# Reading a Nanobody's Interface with a Repair-Coupling Factor Domain

What would you set against a phenylalanine that sits among acidic residues on a helical surface? It offers an aromatic face, while its neighbours offer negative charge. It belongs to a transcription-repair-coupling factor C-terminal domain-containing protein from Gammaproteobacteria, and the binder facing it is a nanobody. All structures and outcomes here are computed, not measured, and may be mistaken.

Target sequence: MNLHVQELIPDDYLPDVHMRLILYKRIANADTFDALDDLKAEVIDRFGALPEAARSLFRSTEIRLASEALGIARIDVGPASGRLDFDADTPVHPLTVVGLVQGEADVYRLEDATTLRFSSATLAEPEARFEFVEGLLERLAPPVPAPVPASVAATA
Starting binder sequence: QVQLVESGGGLVQPGGSLRLSCAASGFVFRIYAMSWVRQAPGEGFEWVSSISFRGRTEDGDSAKGRFTTSRDDAKNTLYLQMSNLQPEDTGVYYCATSFRTRAGWEFLSWGQGTQVTVSS

The predicted pose of the binder on its target:
């Protein structure tokens, strides 16, 4: 997974090289949002408010965890365009992807059965790039079963 | 299993305040954008507000300046803090999973709703 943003923890925030390497490994090995949140809180408690590069590292890791939950094997997003590669067993509905390509053809296209490509001028700025990817993952999240609202039940 | 359960509704006087909660369970709450939607008696659904999974909010016209939407991902809970309530805010308030399109917010999975009644 690569968003092409600065994610290296600065020396002036955490000067100890061994501790930085251990921290990178712990972040990469975080398998749940709760584990990542606990790690973020520990880092802030020990070293202070996160610098921008560290905030980006945690934000990218949140995107990795969300993408794993959606059966997305690869995300690669640069300043002009990007791609998502789906696993064979992705919970993402094919009709959701078709709807993106058909409804927003100026942004999205399918390269093949498992690769969604996209381009937008907004990707040039790192903040907008993060927001684009996060919004796309939200759009791809499948519906969950839930109780039917009383008004919907009445019309049936 | 999968549930979205609203609570915190009730009867309040005009100018009053309420805090609504939506408890989520049975799915990975953290990856979903969430919305509040309301329905006044005899009316259609009105979008109230939405919050991205990162916590960025977008408010409908009825919510601006009066309502604050937040989420607590550790508790899998969505909140709506309502202030300066007026009789036209009366209705059933629903939480929903949602996503943003160019045309606006779409609502996918809904809770059962909680009643808010504003009257003197």
């Amino acid at each position: 997974m690569n968003l092409h943003v600065q994610e290296l923890i600065p020396d002036d925030y955490l000067p100890d090289v061994h501790m930085r390497l251990i921290l990178y490994k712990r972040i990469a090995n975080a398998d749940t949002f709760d584990a990542l949140d606990d790690l973020k809180a520990e880092v802030i408690d020990r070293f202070g408010a996160l610098p921008e590069a560290a905030r980006s590292l945690f934000r990218s890791t949140e995107i990795r965890l969300a993408s794993e939950a959606l059966g997305i094997a690869r995300i690669d997003v640069g300043p002009a365009s990007g791609r998502l590669d789906f696993d064979a067993d992705t919970p993402v509905h094919p009709l959701t992807v078709v709807g993106l390509v058909q409804g927003e053809a100026d942004v999205y296209r399918l390269e093949d059965a498992t690769t969604l490509r996209f381009s937008s001028a907004t990707l040039a700025e790192p903040e907008a790039r993060f927001e684009f990817v996060e919004g796309l993952l939200e759009r791809l999240a499948p519906p969950v079963p839930a109780p039917v609202p009383a008004s919907v039940a009445a019309t049936a | 299993q999968v549930q979205l359960v609203e609570s915190g509704g009730g009867l309040v006087q005009p100018g009053g305040s309420l805090r609504l909660s939506c408890a989520a369970s049975g799915f990975v709450f953290r990856i979903y954008a969430m919305s509040w939607v309301r329905q006044a008696p005899g009316e259609g659904f009105e979008w109230v507000s939405s919050i991205s999974f990162r916590g960025r909010t977008e408010d409908g016209d009825s919510a601006k300046g009066r309502f604050t939407t937040s989420r607590d991902d550790a508790k899998n809970t969505l909140y709506l803090q309502m202030s300066n309530l007026q009789p036209e805010d009366t209705g059933v308030y629903y939480c929903a999973t949602s996503f943003r399109t160019r045309a606006g917010w779409e609502f996918l999975s809904w809770g059962q709703g909680t009643q808010v009644t504003v009257s003197s």

Numbering runs straight along each chain, not by an antibody scheme. The phenylalanine is the target's Phe33, with Ala66 and Leu70 nearby. Acidic Glu131, Glu134 and Glu138 lie on another helical stretch, followed by a proline-rich loop around Val144. Each candidate below is compared with the running best, which at first is the starting binder.

## The proline-rich loop and the first binding loop

Q: Binder Thr97, in CDR3, makes only slight contact with target Val144. Choose one label for Thr97Glu: beneficial, detrimental or neutral.

A: Detrimental, and by a large margin, in the prediction. The model finds no reliable placement for Glu97, so there are no new contacts to read. Perhaps a charged side chain suits nonpolar Val144 poorly.

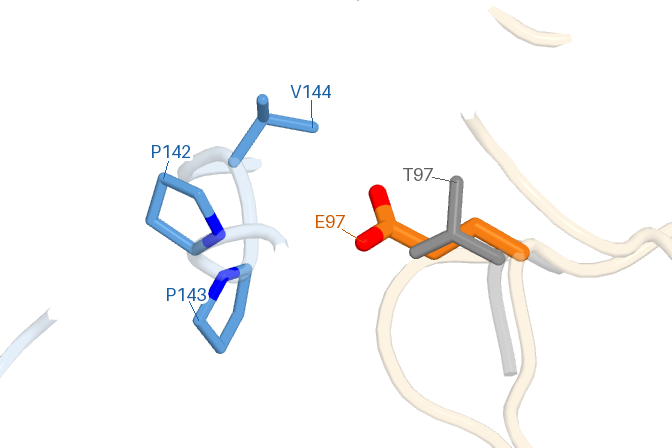
Close-up of Thr97Glu, with the old side chain gray, the new one orange, and the target's Pro142, Pro143 and Val144 blue. Here and below, any dashes link polar atoms that lie close in one sampled model; the discussion ignores those that don't recur across predictions.

Q: Binder Tyr32, in CDR1, packs against target Ala141 and Val144 and hydrogen-bonds to the backbone of Pro142. Does Tyr32Arg confer improved recognition of the target?

A: No, predicted recognition worsens. Arg32 packs against Ala141 and hydrogen-bonds to its backbone, but Val144 and Pro142 are lost. The pose shifts, and binder Phe27 also leaves Val144. Charged arginine is probably a weaker match than tyrosine for nonpolar Val144.

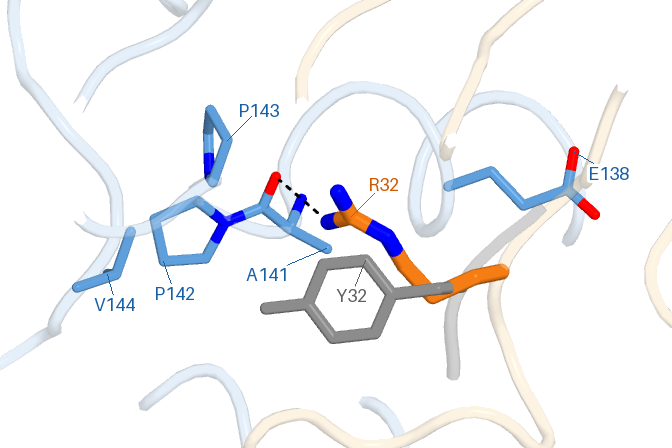
Close-up of Tyr32Arg, with the target's Glu138, Ala141, Pro142, Pro143 and Val144.

Q: Now four replacements at once: Phe27His + Arg30Ser + Tyr32Trp + Phe53Gly. In the running best, Phe27 packs on target Val144. Arg30 lies on Phe33 and forms salt bridges with Asp37 and Glu62. Tyr32 has the contacts just described, and Phe53, in CDR2, packs on Glu134 and Glu138, its backbone hydrogen-bonding to Glu138. May I ask whether this is bad news for binding?

A: Yes, very bad news, as predicted. None of the four new side chains gets a trustworthy position. Serine cannot replace arginine's charge, and glycine has no side chain to pack, but the blame cannot be divided.

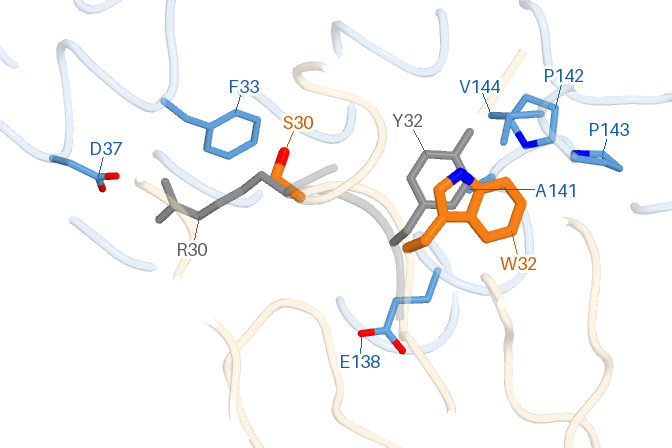
Close-up of Tyr32Trp and Arg30Ser, laid onto the earlier design's pose, with the target's Phe33, Asp37, Ala141, Pro142 and Val144 among the residues drawn.

Q: Return to Tyr32, with its packing on Ala141 and Val144 and its hydrogen bond to Pro142's backbone. Arg56, in CDR2, forms a salt bridge with target Glu131. Would you expect Tyr32Leu + Arg56Lys to help this binder engage the target?

A: Yes, it is predicted to help, and the pair is carried forward. Leu32 packs on Ala141 and Pro142, while Lys56 keeps the salt bridge, as its positive charge would allow. The pose shifts: Ile31 gains Ala141 and Leu108 gains Pro142, while Val2 and Phe27 lose their contacts with the loop. Which replacement matters more is unresolved.

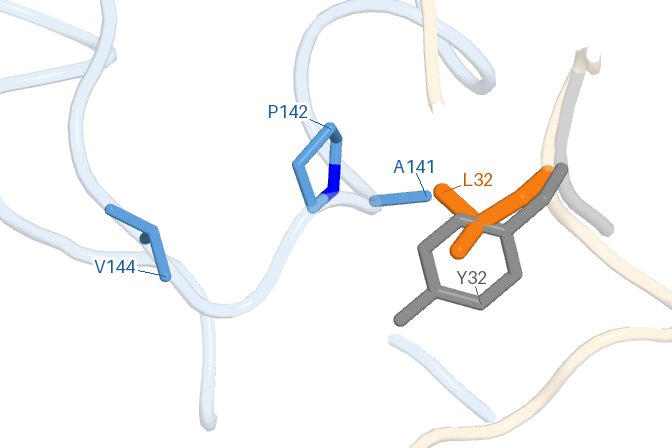
Close-up of Tyr32Leu, with the target's Ala141, Pro142 and Val144.

## The Phe33 patch and the acidic helix

Q: Binder Ile31, in CDR1, packs on target Phe33, Ala66, Leu70 and Ala141. Arg54, in CDR2, forms salt bridges with Glu62 and Glu134, packs on Glu134 and Arg59, and has its like charge close to Arg59. Choose a label for Ile31Val + Arg54Lys: beneficial, detrimental or neutral.

A: Detrimental, with a large predicted drop. Neither new side chain is placed reliably. Both replacements preserve the general chemistry, so the contacts do not explain so big a fall.

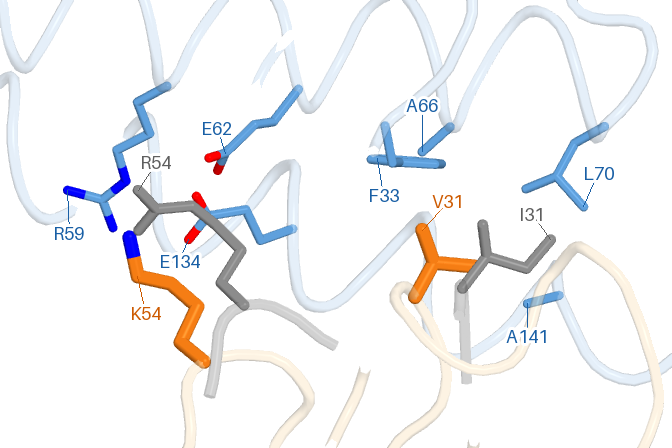
Close-up of Ile31Val and Arg54Lys, with the target's Phe33, Arg59, Glu62, Ala66, Leu70, Glu134 and Ala141.

Q: Binder Arg30 packs on target Phe33 and pairs with Asp37. In CDR3, Arg102 forms salt bridges with Glu104 and Asp106. Ser52 only grazes Glu138, and Thr101 only grazes Arg139. Does Arg30Pro + Ser52Thr + Thr101Val + Arg102Lys confer improved recognition?

A: No, recognition is predicted to worsen greatly. No dependable contacts emerge for any of the four. Uncharged proline cannot pair with Asp37, which may contribute, though the candidate does not isolate it.

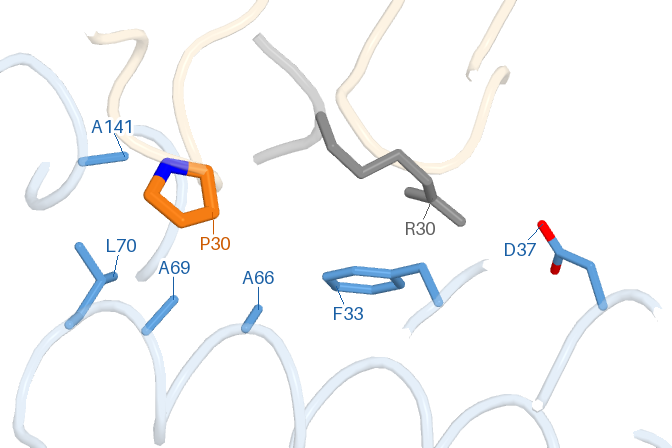
Close-up of Arg30Pro, laid onto the earlier design's pose, with the target's Phe33, Asp37, Ala66, Ala69, Leu70 and Ala141.

Q: Binder Ala33, in CDR1, packs on target Glu138. Arg54 still bridges Glu62 and Glu134, close to the like-charged Arg59. If you don't mind my asking, is Ala33Leu + Arg54Asn bad news for the binding?

A: Yes, the prediction is bad news. Leu33 still packs on Glu138, but Asn54 keeps only a hydrogen bond to Glu134. Elsewhere, binder Trp110 loses Val152. Neutral asparagine cannot form arginine's salt bridges, a likely part of the cost.

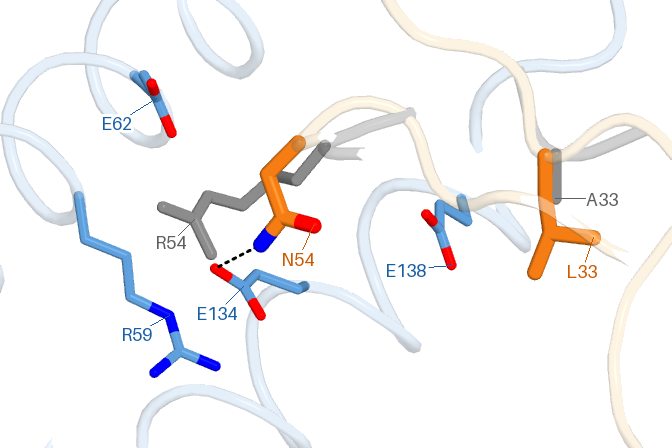
Close-up of Arg54Asn and Ala33Leu, with the target's Arg59, Glu62, Glu134 and Glu138.

Q: Arg54 has those same partners, and Phe99, in CDR3, packs on target Arg139. Phe107 scarcely meets Val148 and Val152, and Ser109 has no lasting target contact. Would you expect Arg54Trp + Phe99Glu + Phe107Met + Ser109Phe to help the binder engage?

A: No, it should hinder engagement severely, according to the model. The new side chains have no reliable positions. Tryptophan lacks the charge to pair with Glu62 and Glu134, a possible factor among four changes.

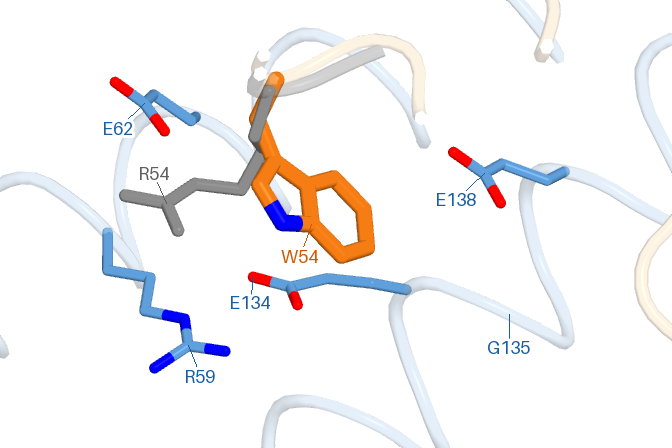
Close-up of Arg54Trp, laid onto the earlier design's pose, with the target's Arg59, Glu62, Glu134, Gly135 and Glu138.

Q: Ile31 covers target Phe33, Ala66, Leu70 and Ala141, and Arg54 holds Glu62 and Glu134. Which label fits Ile31Val + Arg54Ser: beneficial, detrimental or neutral?

A: Detrimental, again by a wide predicted margin. Val31 keeps Phe33, Ala66 and Ala141 but loses Leu70. Ser54 makes only faint contact with Glu134 and Glu138. The pose shifts, and Arg30 loses its salt bridge with Asp37. Two smaller side chains probably cover less of the surface, but their shares are not separated.

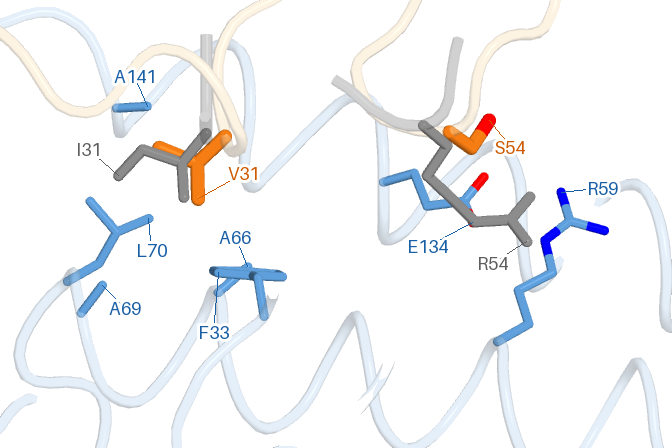
Close-up of Ile31Val and Arg54Ser, with the target's Phe33, Arg59, Ala66, Ala69, Leu70, Glu134 and Ala141.

Q: Binder Phe53 packs on target Glu134 and Glu138, and its backbone hydrogen-bonds to Glu138. Does Phe53Trp, on its own, confer improved recognition?

A: Yes, predicted recognition improves, and Trp53 joins the running best. It keeps the old contacts, adds packing on Phe33 and Ala66, and its side chain hydrogen-bonds to the backbone of Glu134. Leu108 gains Pro147, while Lys56 loses its salt bridge with Glu131 and Trp110 loses Val152. Tryptophan's larger aromatic surface, which can also hydrogen-bond, plausibly suits this mixed site.

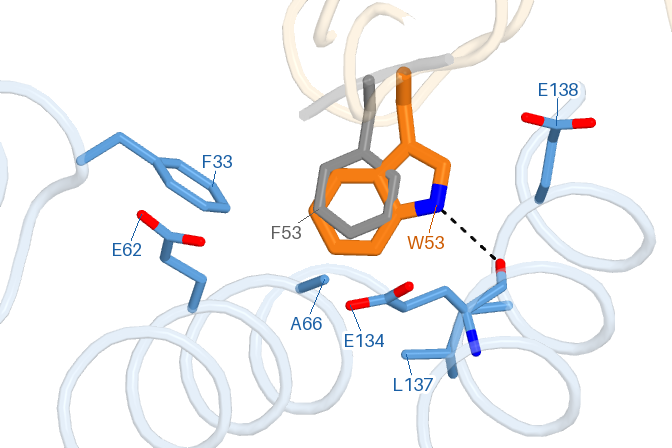
Close-up of Phe53Trp, with the target's Phe33, Glu62, Ala66, Glu134, Leu137 and Glu138.

Q: Binder Arg30 now packs on target Phe33 without a salt bridge. Ala33 packs on Glu138, Arg102 packs on Glu104 and bridges Glu104 and Asp106, and Glu106, in CDR3, just reaches Pro147. Might I ask whether Arg30Lys + Ala33Tyr + Arg102Lys + Glu106Gln is bad news?

A: Yes, seriously bad news in the prediction. No new side chain is confidently placed. Lysine keeps the positive charge at both arginine positions, so loss of charge there cannot be the explanation, and the contacts offer no other.

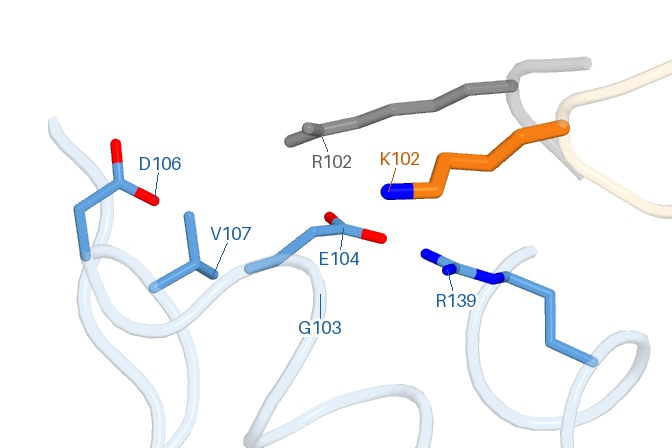
Close-up of Arg102Lys, with the target's Gly103, Glu104, Asp106, Val107 and Arg139.

Q: Take Arg30 alone, packed on target Phe33. Would you expect Arg30Asn to help this binder engage the target?

A: No, it is expected to hinder engagement badly. Asn30 has no reliable placement. Being smaller and neutral, it probably covers Phe33 less well and brings no positive charge to this acidic neighbourhood.

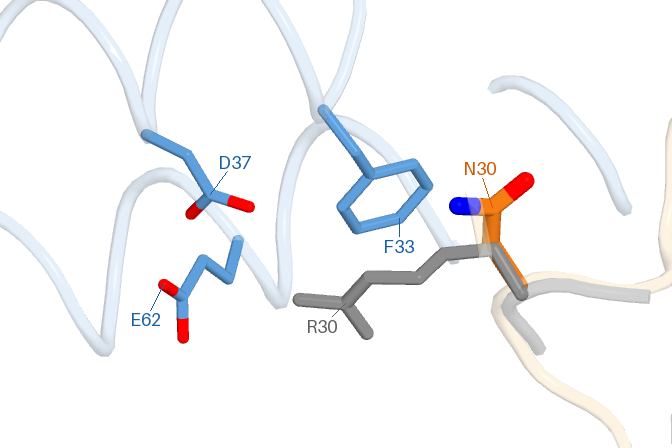
Close-up of Arg30Asn, with the target's Phe33, Asp37 and Glu62.

Q: Binder Trp53 packs on target Phe33, Ala66, Glu134 and Glu138. Its side chain hydrogen-bonds to Glu134's backbone, and its own backbone bonds to Glu138. Choose a label for Trp53Leu: beneficial, detrimental or neutral.

A: Detrimental, with a large predicted loss. Leu53 keeps its backbone bond to Glu138 and packs there, but its other contacts vanish. The pose shifts and Lys56 regains Glu131, which does not make up the difference. Leucine is smaller and cannot hydrogen-bond through its side chain, a likely reason.

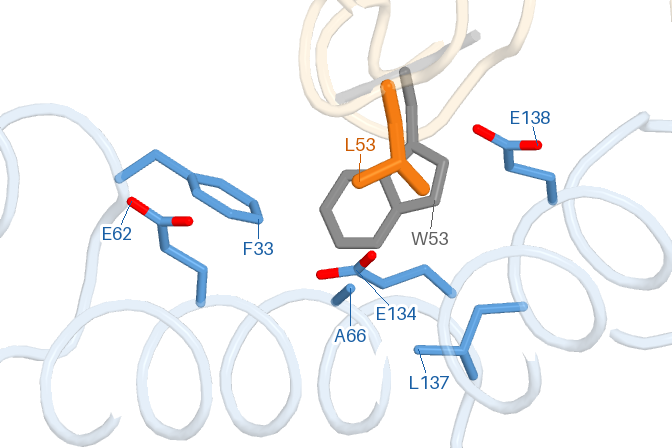
Close-up of Trp53Leu, with the target's Phe33, Glu62, Ala66, Glu134, Leu137 and Glu138.

## The third binding loop and its neighbours

Q: Binder Leu108, in CDR3, packs on target Pro142, Val144 and Pro147, while Glu106 only brushes Pro147. Does Glu106Val + Leu108Gln confer improved recognition?

A: No, predicted recognition worsens. Val106 finds no steady partner, and Gln108 keeps only Pro142. Polar glutamine may suit Val144 less well than leucine does, though the pair leaves each share unknown.

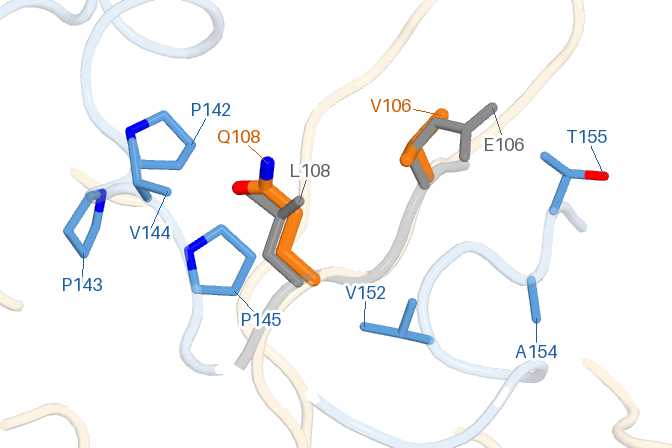
Close-up of Leu108Gln and Glu106Val, with the target's Pro142, Pro143, Val144, Pro145 and Val152 among the residues drawn.

Q: Binder Arg102 packs on target Glu104 and forms salt bridges with Glu104 and Asp106. May I ask whether Arg102Trp is bad news for binding?

A: Yes, and the predicted damage is large. Trp102 has no steady target contact. It is neutral, so it cannot replace the salt bridges, the likeliest reason for the fall.

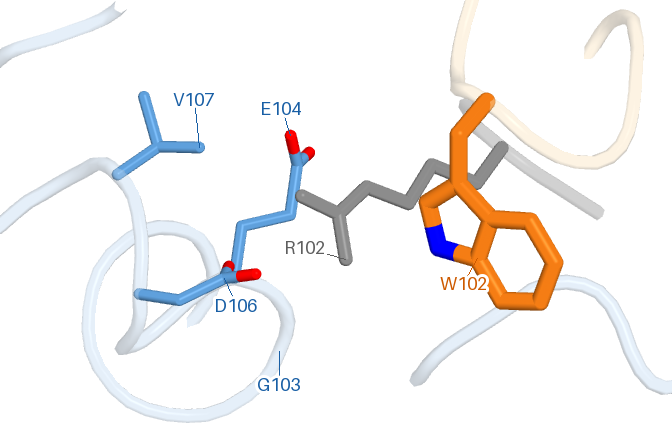
Close-up of Arg102Trp, with the target's Gly103, Glu104, Asp106 and Val107.

Q: Ile31 packs on target Phe33, Ala66, Leu70 and Ala141. Phe99 packs on Arg139, Ala146 and Pro147. Would you expect Ile31Thr + Phe99Met to help the binder engage?

A: No, engagement should suffer greatly, by prediction. Thr31 keeps Phe33 and Ala66 only, and Met99 keeps Arg139 only. Threonine is more polar than isoleucine, perhaps a poorer match for Leu70, but the two effects are not separated.

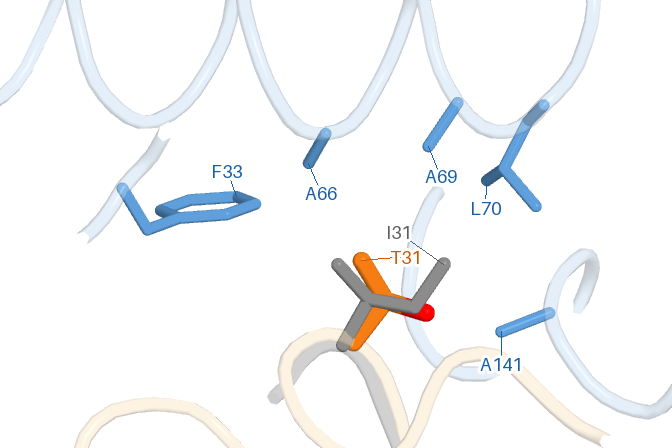
Close-up of Ile31Thr, with the target's Phe33, Ala66, Ala69, Leu70 and Ala141.

Q: Binder Leu32 packs on target Ala141 and Pro142, and Ala33 on Glu138. Arg54 packs on Glu134 and bridges Glu62 and Glu134 near like-charged Arg59. Leu108 packs on Pro142, Val144 and Pro147. Which label suits Leu32Tyr + Ala33Gly + Arg54Val + Leu108Gln: beneficial, detrimental or neutral?

A: Beneficial, the model predicts, and all four enter the running best. Tyr32 packs on Ala141 and Val144 and hydrogen-bonds to Pro142's backbone. Gly33 barely meets Glu138, Val54 packs on Glu134, and Gln108 packs on Pro143. The pose shifts: Val2 gains Val144, Pro145 and Ala146, while Ile31 loses Ala141. Removing Arg54 also removes its like charge near Arg59, which may offset the lost salt bridges. No single replacement earns the credit.

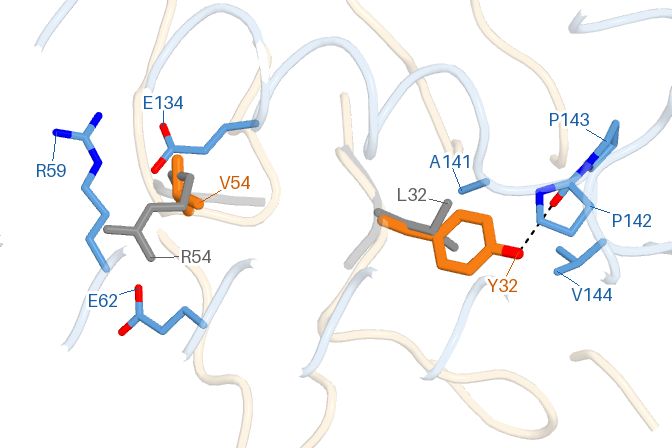
Close-up of Leu32Tyr and Arg54Val, with the target's Arg59, Glu62, Glu134, Ala141, Pro142, Pro143 and Val144.

Q: Binder Gly33 barely meets target Glu138, and Arg102 packs on Glu104. Does Gly33Ser + Arg102Tyr confer improved recognition?

A: No, recognition is predicted to worsen. Ser33 packs on and hydrogen-bonds to Glu138, but Tyr102 has no steady contact. Trp53 gains Leu137 yet loses Phe33, Glu62 and Ile63, and Arg100's backbone gains a hydrogen bond to Glu138. Neutral tyrosine cannot offer Glu104 arginine's charge, one possible reason.

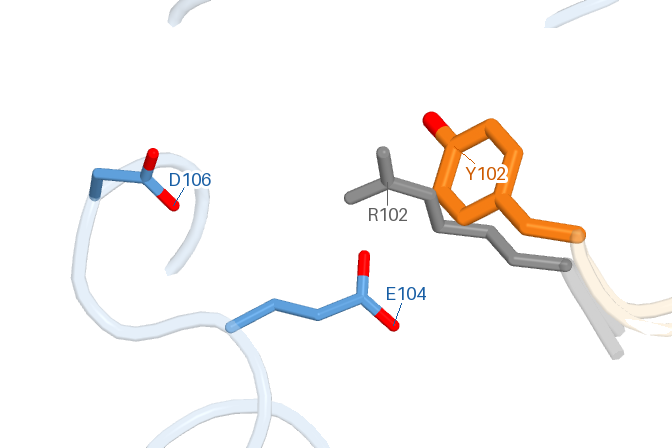
Close-up of Arg102Tyr, with the target's Glu104 and Asp106.

## What this target wants from a binder

The overall best is therefore the candidate that brought in Tyr32, Gly33, Val54 and Gln108, alongside the earlier Trp53 and Lys56. It is predicted to be far better than the starting binder.

Final binder sequence: QVQLVESGGGLVQPGGSLRLSCAASGFVFRIYGMSWVRQAPGEGFEWVSSISWVGKTEDGDSAKGRFTTSRDDAKNTLYLQMSNLQPEDTGVYYCATSFRTRAGWEFQSWGQGTQVTVSS

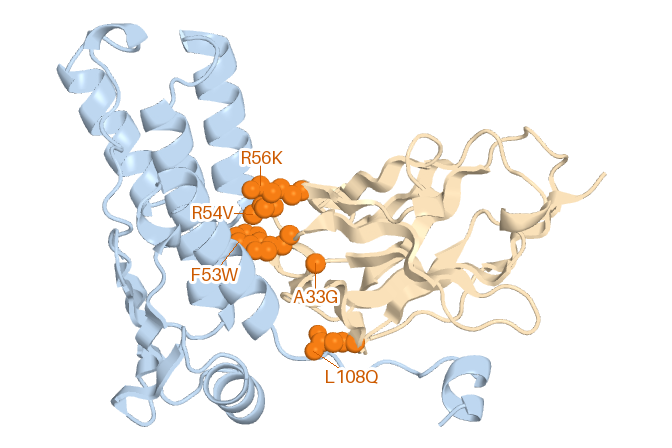
The whole final complex, with the target pale blue, the binder pale orange, and the side chains that differ from the start as orange spheres.

The clearest lesson concerns position 53. The predictions favor a large aromatic side chain that can also hydrogen-bond: tryptophan gains over phenylalanine, and leucine loses heavily, each tested alone. In the final model, Trp53 spans Phe33, Ala66, Glu134 and Glu138.

Keep arginine at 30 and 102. Asparagine at 30 and tryptophan at 102 each fail badly alone in the predictions, and the other substitutes appear only in groups that also lose. Keep isoleucine at 31 against Phe33, Ala66 and Leu70; valine and threonine fare poorly, though never alone. Phe99 likewise looks worth keeping, with the same doubt.

Beside the proline-rich loop, avoid glutamate at 97 and arginine at 32. Tyrosine and leucine at 32 both occur in improved candidates, so the choice between them stays open. Lys56 can pair with Glu131, but its own value is untested. At 33, 54 and 108, glycine, valine and glutamine work together in the best design, yet glutamine at 108 also appears in a losing pair. Treat those three as a set that depends on its surroundings, not as separate rules.